# A minibinder against a Spirochaetota aspartate kinase

The target was an aspartate kinase from Spirochaetota, possibly just one domain of the enzyme. Its site combined an exposed β-strand edge with a neighbouring surface of helices and loops.

Target sequence: MADSVSSCVKRIVDRSPFIHEMLINGILSFSNYASSIQGEVQKAYGKEVKSSAIVMALRRYAEELRKGSQKKNVGNVEYGIVMKTNIFDLNLVRRDSFISKLGVLYGQISTEKGDFLNITLGSHEVSLAVSEKYRSLVNELAKDEEVLNKMDDLVALSLVFTGDFLQTPGIVYEAVRHLAWEQINVIEIVSTMNELTFVIKREDSMKAFDVLQGFLSAN

Starting binder: MQFQISFSRKAKELFQELQKLVRQLKNSDDEEEKERLVREADEALEELARVIMESMRAIRERR

Computed backbone of the complex, before any changes:
């Protein structure tokens, strides 16, 4: 195989999405990194390669990445973004007394558009993310329970998928990668058959939406 | 109406771990530490994506 030094370097770098981010943002020492991958580059290239040649390849590739020329393959999956506002989150100590009350909550949730209910059962706690309209009901059901934490003014930001997304996990991969890189504080992560939902603070909602919309619209 | 009962605590925990690694990576001045953190962050990202996809696949297959 007659690969160039540049193509060998690109292939090695492309295995790590966070190396891409570090190259784009200037956080990675080209000389130190070039030395650390030199053996692997030489194995892929088939000959000795000077560290300086690898440094130059890295500088060139970083410039390409900054221009946004590298596309990630997320497949032919159709998707949308849905935002639901006015959500609150309540964390309780897990007790049978409250678990038995969840049926009441479940039975009274409206089937109207916009309602949101997520119940997450941990070993020692129960987390509820619920539409604000149900606050009075939730407070009544939880009045004798031990509250660990409470968060108001939340948003449920959902990726809604169609198509064969299970065969090409790129959208999920890229969504969580970008949200983590941007340090979006995610309160809950909830998945259904065709939806991936991030519960976040309203103050972060527009940044999170822009992150996801920017990534998804590039396809 | 979106209603569900979820056992997705593992995904949240992995996401928080990934965010911690990314924060450490951005703030590190040690190049060897950065390379270690990158490998850990890449691994955490792969695991998180896998967990989310497996959860969605499992829910789909119950139909």
């Amino acid at each position: 195989m007659a690969d160039s030094v540049s193509s060998c370097v690109k292939r090695i770098v492309d295995r790590s999405p966070f190396i891409h981010e570090m190259l784009i943002n200037g956080i990675l020492s080209f000389s130190n990194y070039a030395s650390s991958i030199q053996g692997e580059v030489q194995k892929a290239y088939g000959k000795e390669v000077k560290s300086s040649a690898i440094v130059m390849a890295l500088r060139r590739y970083a410039e390409e990445l900054r221009k946004g020329s590298q596309k990630k393959n997320v497949g032919n999956v159709e998707y949308g973004i849905v935002m639901k506002t006015n959500i609150f989150d309540l964390n309780l100590v897990r007790r049978d007394s409250f678990i038995s009350k969840l049926g009441v909550l479940y039975g009274q949730i409206s089937t109207e558009k916009g309602d949101f209910l997520n119940i997450t059962l941990g070993s020692h706690e129960v987390s509820l993310a619920v539409s604000e309209k149900y606050r009075s009901l939730v407070n009544e059901l939880a009045k004798d329970e031990e509250v660990l934490n409470k968060m108001d003014d939340l948003v449920a930001l959902s990726l809604v998928f169609t198509g064969d997304f299970l065969q090409t996990p790129g959208i999920v991969y890229e969504a969580v990668r970008h949200l983590a890189w941007e340090q979006i504080n995610v309160i809950e992560i909830v998945s259904t058959m065709n939806e991936l939902t991030f519960v976040i603070k309203r103050e972060d909602s527009m940044k999170a939406f822009d992150v996801l919309q920017g990534f998804l619209s590039a396809n | 109406m979106q209603f569900q009962i979820s056992f997705s605590r593992k995904a949240k925990e992995l996401f928080q771990e990934l965010q911690k690694l990314v924060r450490q990576l951005k703030n590190s001045d040690d190049e060897e530490e950065k390379e270690r953190l990158v490998r850990e962050a890449d691994e955490a990202l792969e695991e998180l994506a896998r967990v989310i996809m497996e959860s969605m696949r499992a829910i789909r297959e119950r139909r």

All structures and binding effects here were predicted by computer, with nothing measured in the lab.

The 63-residue binder had a short strand followed by two helices. Each trial made several substitutions in the best design so far, called the template. Substituted residues always belong to the binder, and the partners they touch to the target.

## The two helices and their connection to the strand

Trial 1 combined F3E, V38A and M56V. F3 had rested on target Y106 and L117, V38 on I19 and M22, and M56 among F161, F165, S191, N194 and E195. Predicted affinity held steady. E3 found no stable partner, A38 touched target F18 and I19, and V56 reached only F165 and L166. Apparently none of the original side chains was indispensable.

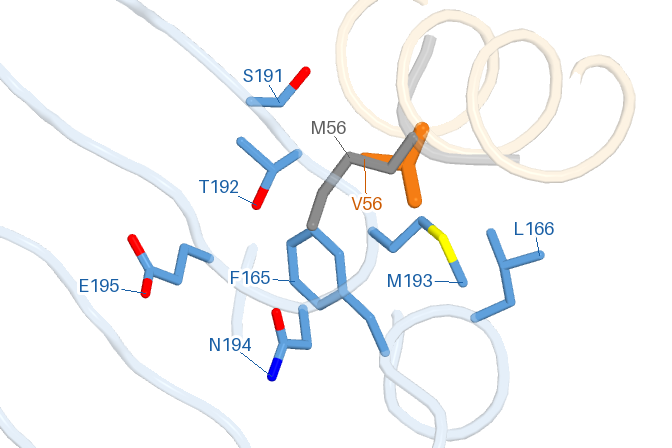
M56V near target F165, L166 and S191, with the old side chain gray, the new one orange and target residues blue. Throughout, dashed lines are the polar contacts of just the one model drawn; the text follows the consensus of the predictions, so the two can differ.

Trial 2 made L45M, M56Q and R57Q, all in the second helix. L45 had nestled among target P17, F18, Y173 and R177, M56 lay by F161 and F165, and R57 against L166. Predicted affinity fell sharply. M45 left target P17 and F18, Q56 hydrogen-bonded to the T192 backbone, and Q57 only grazed L166. Binder I59 also lost target T192 and M193. Weaker nonpolar packing at both spots was a plausible cause, though no substitution was isolated.

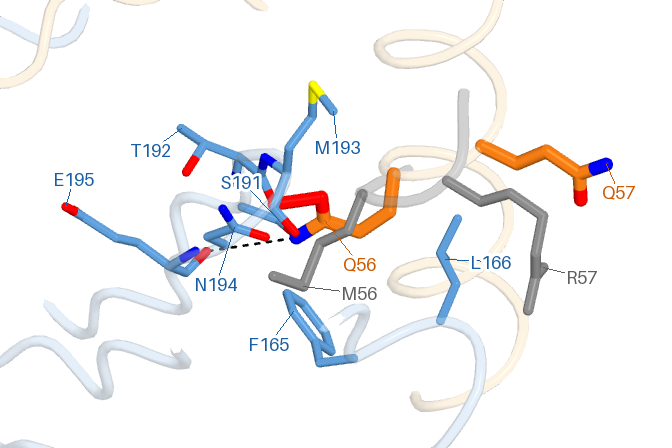
M56Q and R57Q beside target F165, L166 and T192.

In trial 3, A11H, L48Q and M53Q replaced residues touching, respectively, target I189, V176 and the patch of L166, P169 and V172. Predicted affinity barely moved. H11 added a hydrogen bond to target S191, Q48 stayed on V176, and Q53 bonded to the Q167 backbone. The new bonds may have offset the cost of burying polar groups.

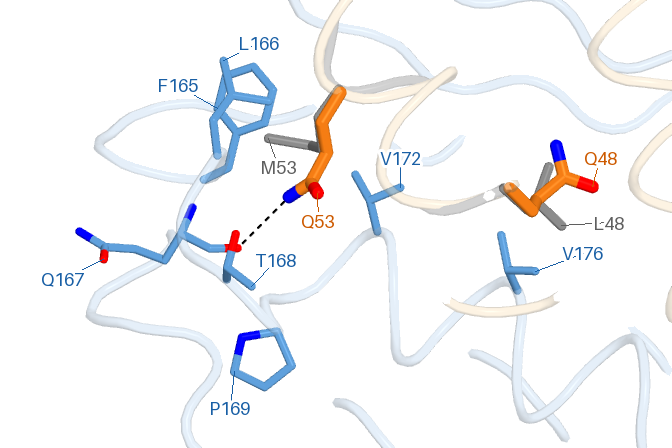
M53Q and L48Q with target Q167, V172 and V176.

Trial 4 introduced V22R, E31Q and D42V. V22 had leaned on target F18 and W181, E31 had bonded to the S29 backbone, and D42 to S16. The result was a large fall in predicted affinity. R22 bonded to the backbone of target W181 but left F18, as did binder L18. Q31 shifted to target I27, and V42 to P17, F18 and E21. A long, charged arginine probably fitted the aromatic patch poorly, although the other changes could have contributed.

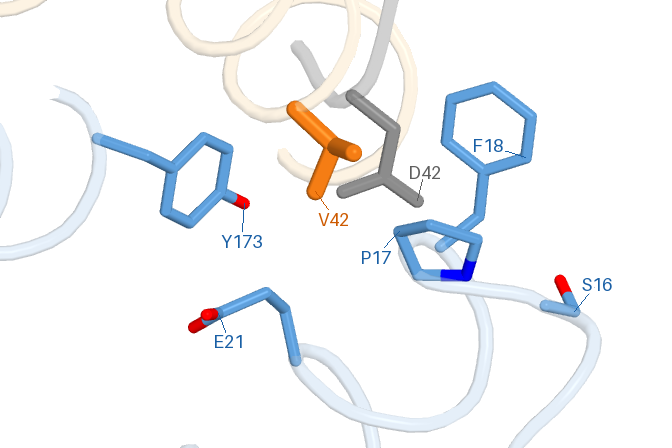
D42V beside target S16, P17, F18 and E21.

Trial 5 tested L25F, A41K and S55P. L25 had touched target M22, A41 sat against F18, and S55 hydrogen-bonded to S191. Predicted affinity dropped steeply. F25 added target W181 and K41 remained on F18, while P55 lost the serine's bond. Proline lacks the backbone NH that a helix needs, making it a likely culprit, as was a lysine crowded against an aromatic ring.

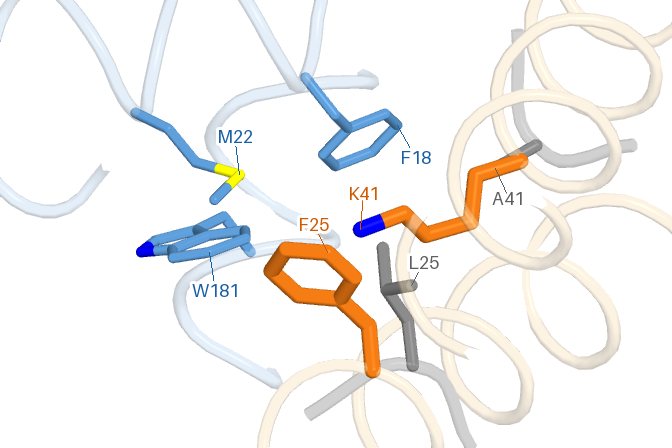
L25F and A41K with target F18, M22 and W181.

Trial 6 brought R9M, F15Y and M53L. R9, in the loop after the strand, had formed a salt bridge with target E125. F15 lay among V176, L179, A180, V186 and I189, and M53 on L166, P169 and V172. Predicted affinity rose, and this design became the template. M9 spread across target T120, G122 and E125 through S127, while L53 kept P169 and V172. Y15 retained most of the ring's packing and added hydrogen bonds to the backbone of L179, A180 and I184. Satisfying backbone groups beside a greasy pocket was an attractive explanation, but the gain belonged to the whole set.

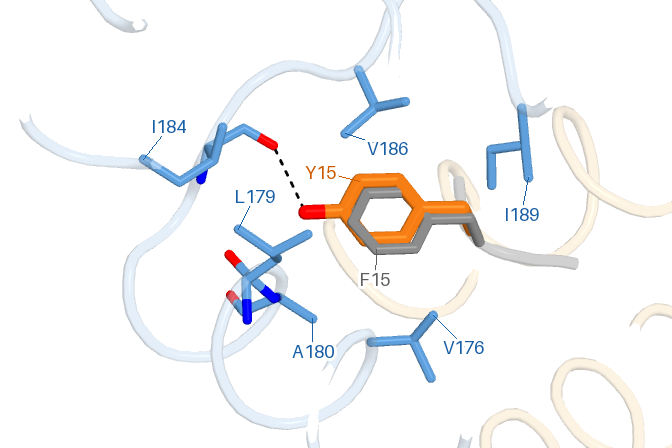
F15Y among target L179, A180, I184, V186 and I189.

## The strand edge and the helical face

Trial 7 applied S6M, F7V and D42V to the new template. S6 had paired through its backbone with target I119 and L121, F7 covered L121, and D42 bonded to S16 and the F18 backbone. There was no appreciable change in predicted affinity. M6 lost steady contact, V7 only brushed target L121, and V42 touched P17. Since D42V was tolerated here, it seemed unlikely to explain trial 4 alone.

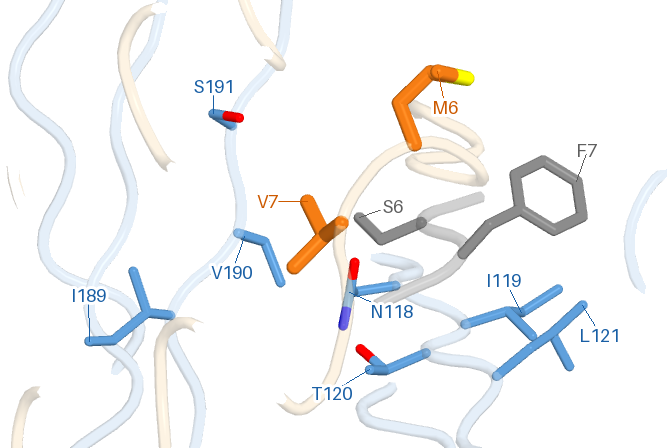
S6M and F7V along target I119, T120 and L121.

Trial 8 comprised M1D, K34I and E35N. M1 had touched target I109, S110 and D115, K34 lay on M22 and bonded to the I27 backbone, and E35 bonded to S36. Predicted affinity stayed level. D1 and N35 hardly reached the target, and I34 moved to its L28. These contacts probably contributed little.

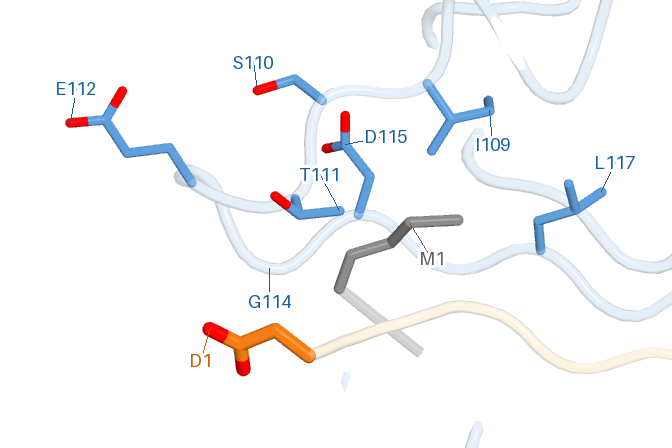
M1D near target I109, S110, T111 and D115.

Trial 9 made Q19F, V38A and A49G. Q19 had hydrogen-bonded along the target loop from Q183 to N185, V38 touched I19 and M22, and A49 touched Y173. Predicted affinity increased, so all three substitutions entered the template. F19 lay across that loop and kept its backbone bond to Q183. A38 met target F18 and I19, G49 made only glancing contact, and binder K12 gained bonds to target E125 and S127. The ring may have covered the loop at a lower desolvation cost than glutamine. V38A had brought no evident gain in trial 1, but the credit could not be assigned.

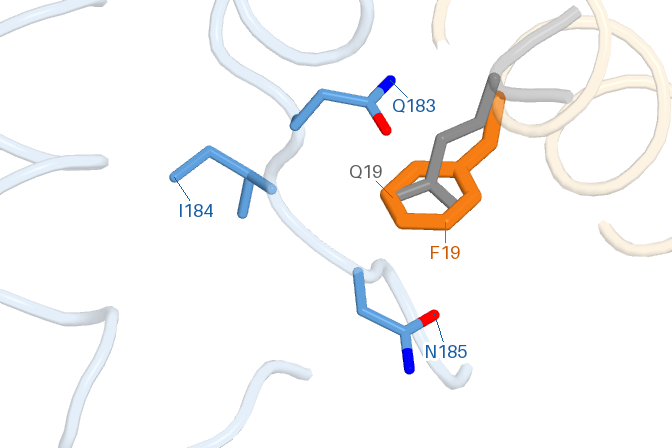
Q19F against target Q183, I184 and N185.

## The rim and the W181 patch

Trial 10 combined E13R, E35I and R63Q. E13 and R63 had no steady partners, whereas E35 touched target Y33 and bonded to S36. Predicted affinity was essentially unchanged. I35 settled on target L28, N32 and Y33, Q63 reached M193, and R13 skimmed E125, which lost its salt bridge to binder K12. Small gains and losses may have cancelled.

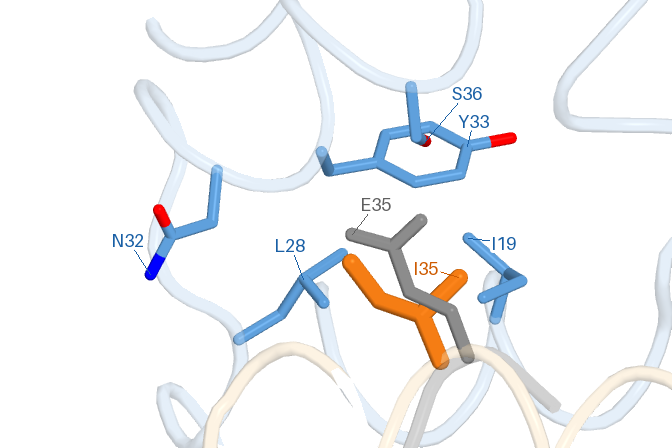
E35I with target L28, N32, Y33 and S36.

Trial 11 tried Q16L, K26Y and L48F. Q16 had bonded to target N185 and the V186 backbone, K26 lay along W181 and bonded to its backbone, and L48 touched V176. Predicted affinity fell a long way. L16 lost its partners, although Y26 added target Q183 and F48 added I189. Binder M9 and K12 also lost contacts. The missing glutamine bonds or crowding by the larger rings could have been responsible; the extra contacts did not rescue the design.

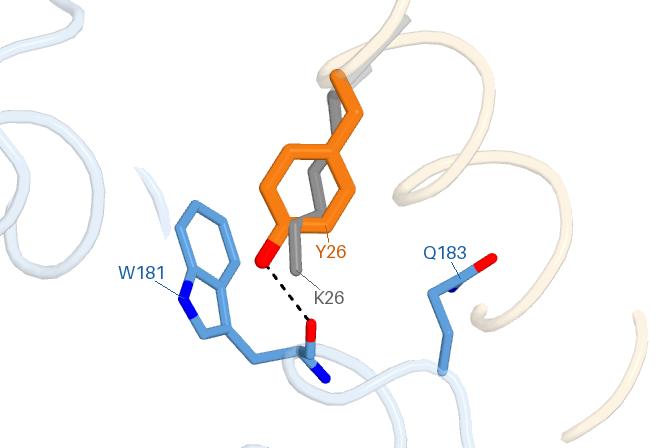
K26Y beside target W181 and Q183.

Trial 12 joined R23K, E35I and R50E. R23 had rested on target Q183, E35 met Y33 and S36, and R50 bonded through its backbone to Y173. No real shift in predicted affinity followed. K23 and E50 kept those interactions, and I35 touched target N32 and Y33. The charge reversal at 50 was probably harmless because the contact came from the main chain.

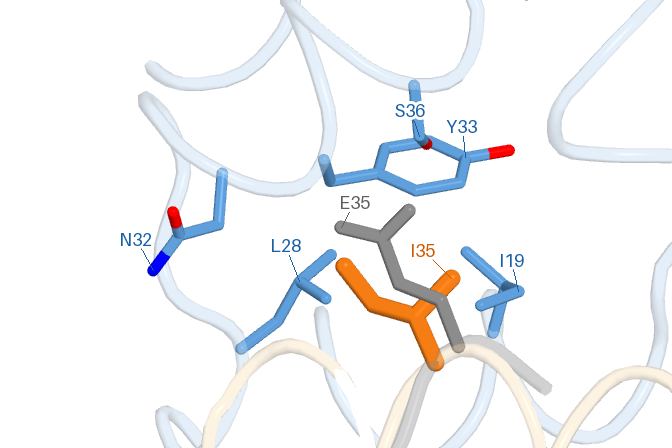
E35I near target N32, Y33 and S36.

In trial 13, K26Q, E35I and S55A altered residues bonded, respectively, to the backbone of target W181, to S36 and to S191. Predicted affinity remained about the same. Q26 preserved the lysine's contacts, I35 touched target L28 and Y33, and A55 gave up the serine's bond. That bond thus looked dispensable, suggesting that trial 5 suffered from proline itself or its companion substitutions.

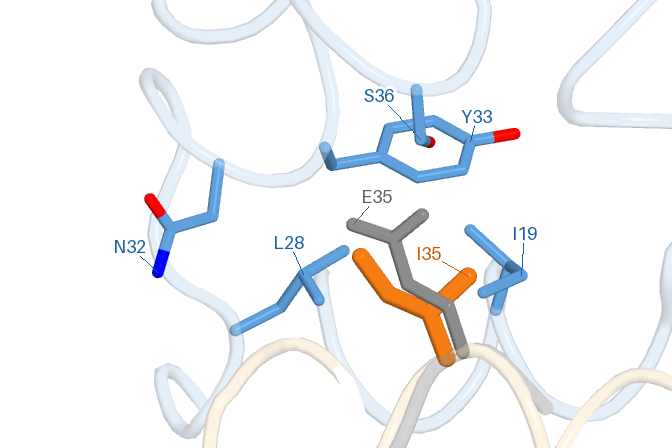
E35I alongside target L28 and Y33.

## The strand and the second helix

Trial 14 used S6N, D42E and L53I. S6 had paired with the target strand and touched T120, D42 bonded to S16 and the F18 backbone, and L53 covered P169, V172 and Y173. Predicted affinity neither rose nor fell appreciably. N6 kept the pairing and added a bond to target N118, E42 retained S16, and I53 covered the same patch. Similar chemistry presumably gave a similar fit.

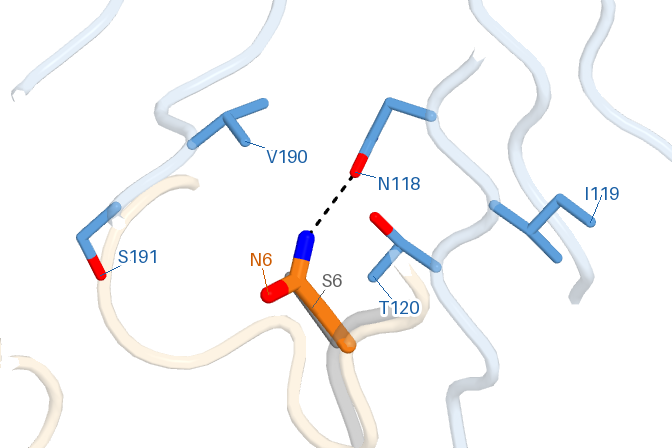
S6N beside target N118, I119 and T120.

Trial 15 made Q2S, M9A and E46R. Q2 had paired with target L117, touched F116 and bonded to E195. M9 spanned the surface from T120 to S127, and E46 bonded to Y173. The effect on predicted affinity was negligible. S2 kept the pairing and bonded to target K84, while A9 and R46 made only faint contact. Methionine's broad packing therefore seemed unlikely to have driven the gain in trial 6.

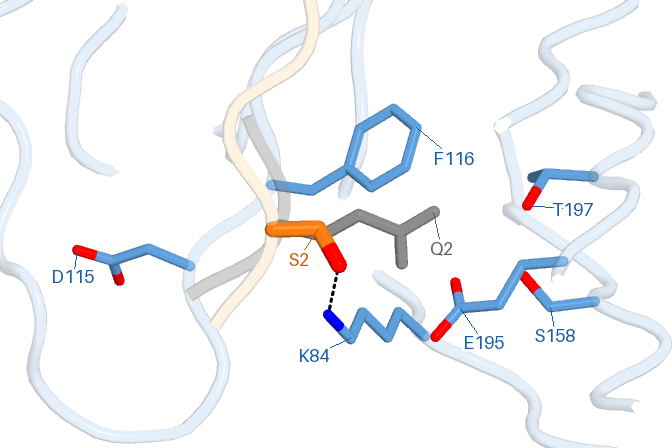
Q2S with target K84, F116 and E195.

Trial 16 tested F3H, L25I and I52L. F3 had contacted target Y106, L117 and I119, L25 touched M22 and W181, and I52 sat among V172, I189 and L196. Predicted affinity stayed close to the template's. L52 kept its neighbours, I25 retained only target M22, and H3 lost steady contact. Binder Q2 and Q4 also lost their strand pairing, so the contacts did not explain the steady result.

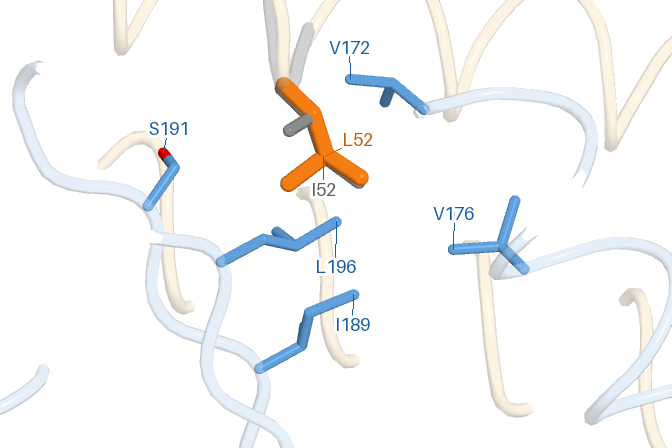
I52L among target V172, I189 and L196.

## What the target wanted

The best design came from trial 9. It carried R9M, F15Y, Q19F, V38A, A49G and M53L, with higher predicted affinity than the start and a confidently modelled interface.

Final binder: MQFQISFSMKAKELYQELFKLVRQLKNSDDEEEKERLAREADEALEELGRVILESMRAIRERR

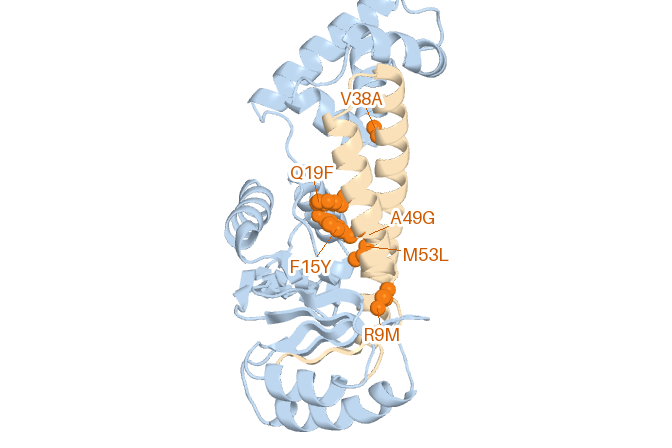
The final complex, with the target pale blue, the binder pale orange and side chains differing from the start as orange spheres.

The predictions favored aromatic residues on the first helix: binder Y15 in the pocket by target L179, A180 and I189, and F19 across the Q183 to N185 loop. Each arrived with other substitutions. They also favored keeping compact nonpolar side chains at binder 22, 41 and 45 around target F18, and a polar Q16 facing N185. Leucine or isoleucine suited binder 52 and 53 over target V172.

The binder strand paired with target L117 to L121 but tolerated varied side chains, as did binder 9, 35 and 42. The changes to avoid, each seen only in combination, were long charged residues beside target F18, proline within the second helix, paired glutamines at binder 56 and 57, and larger rings at 26 and 48 together with loss of Q16.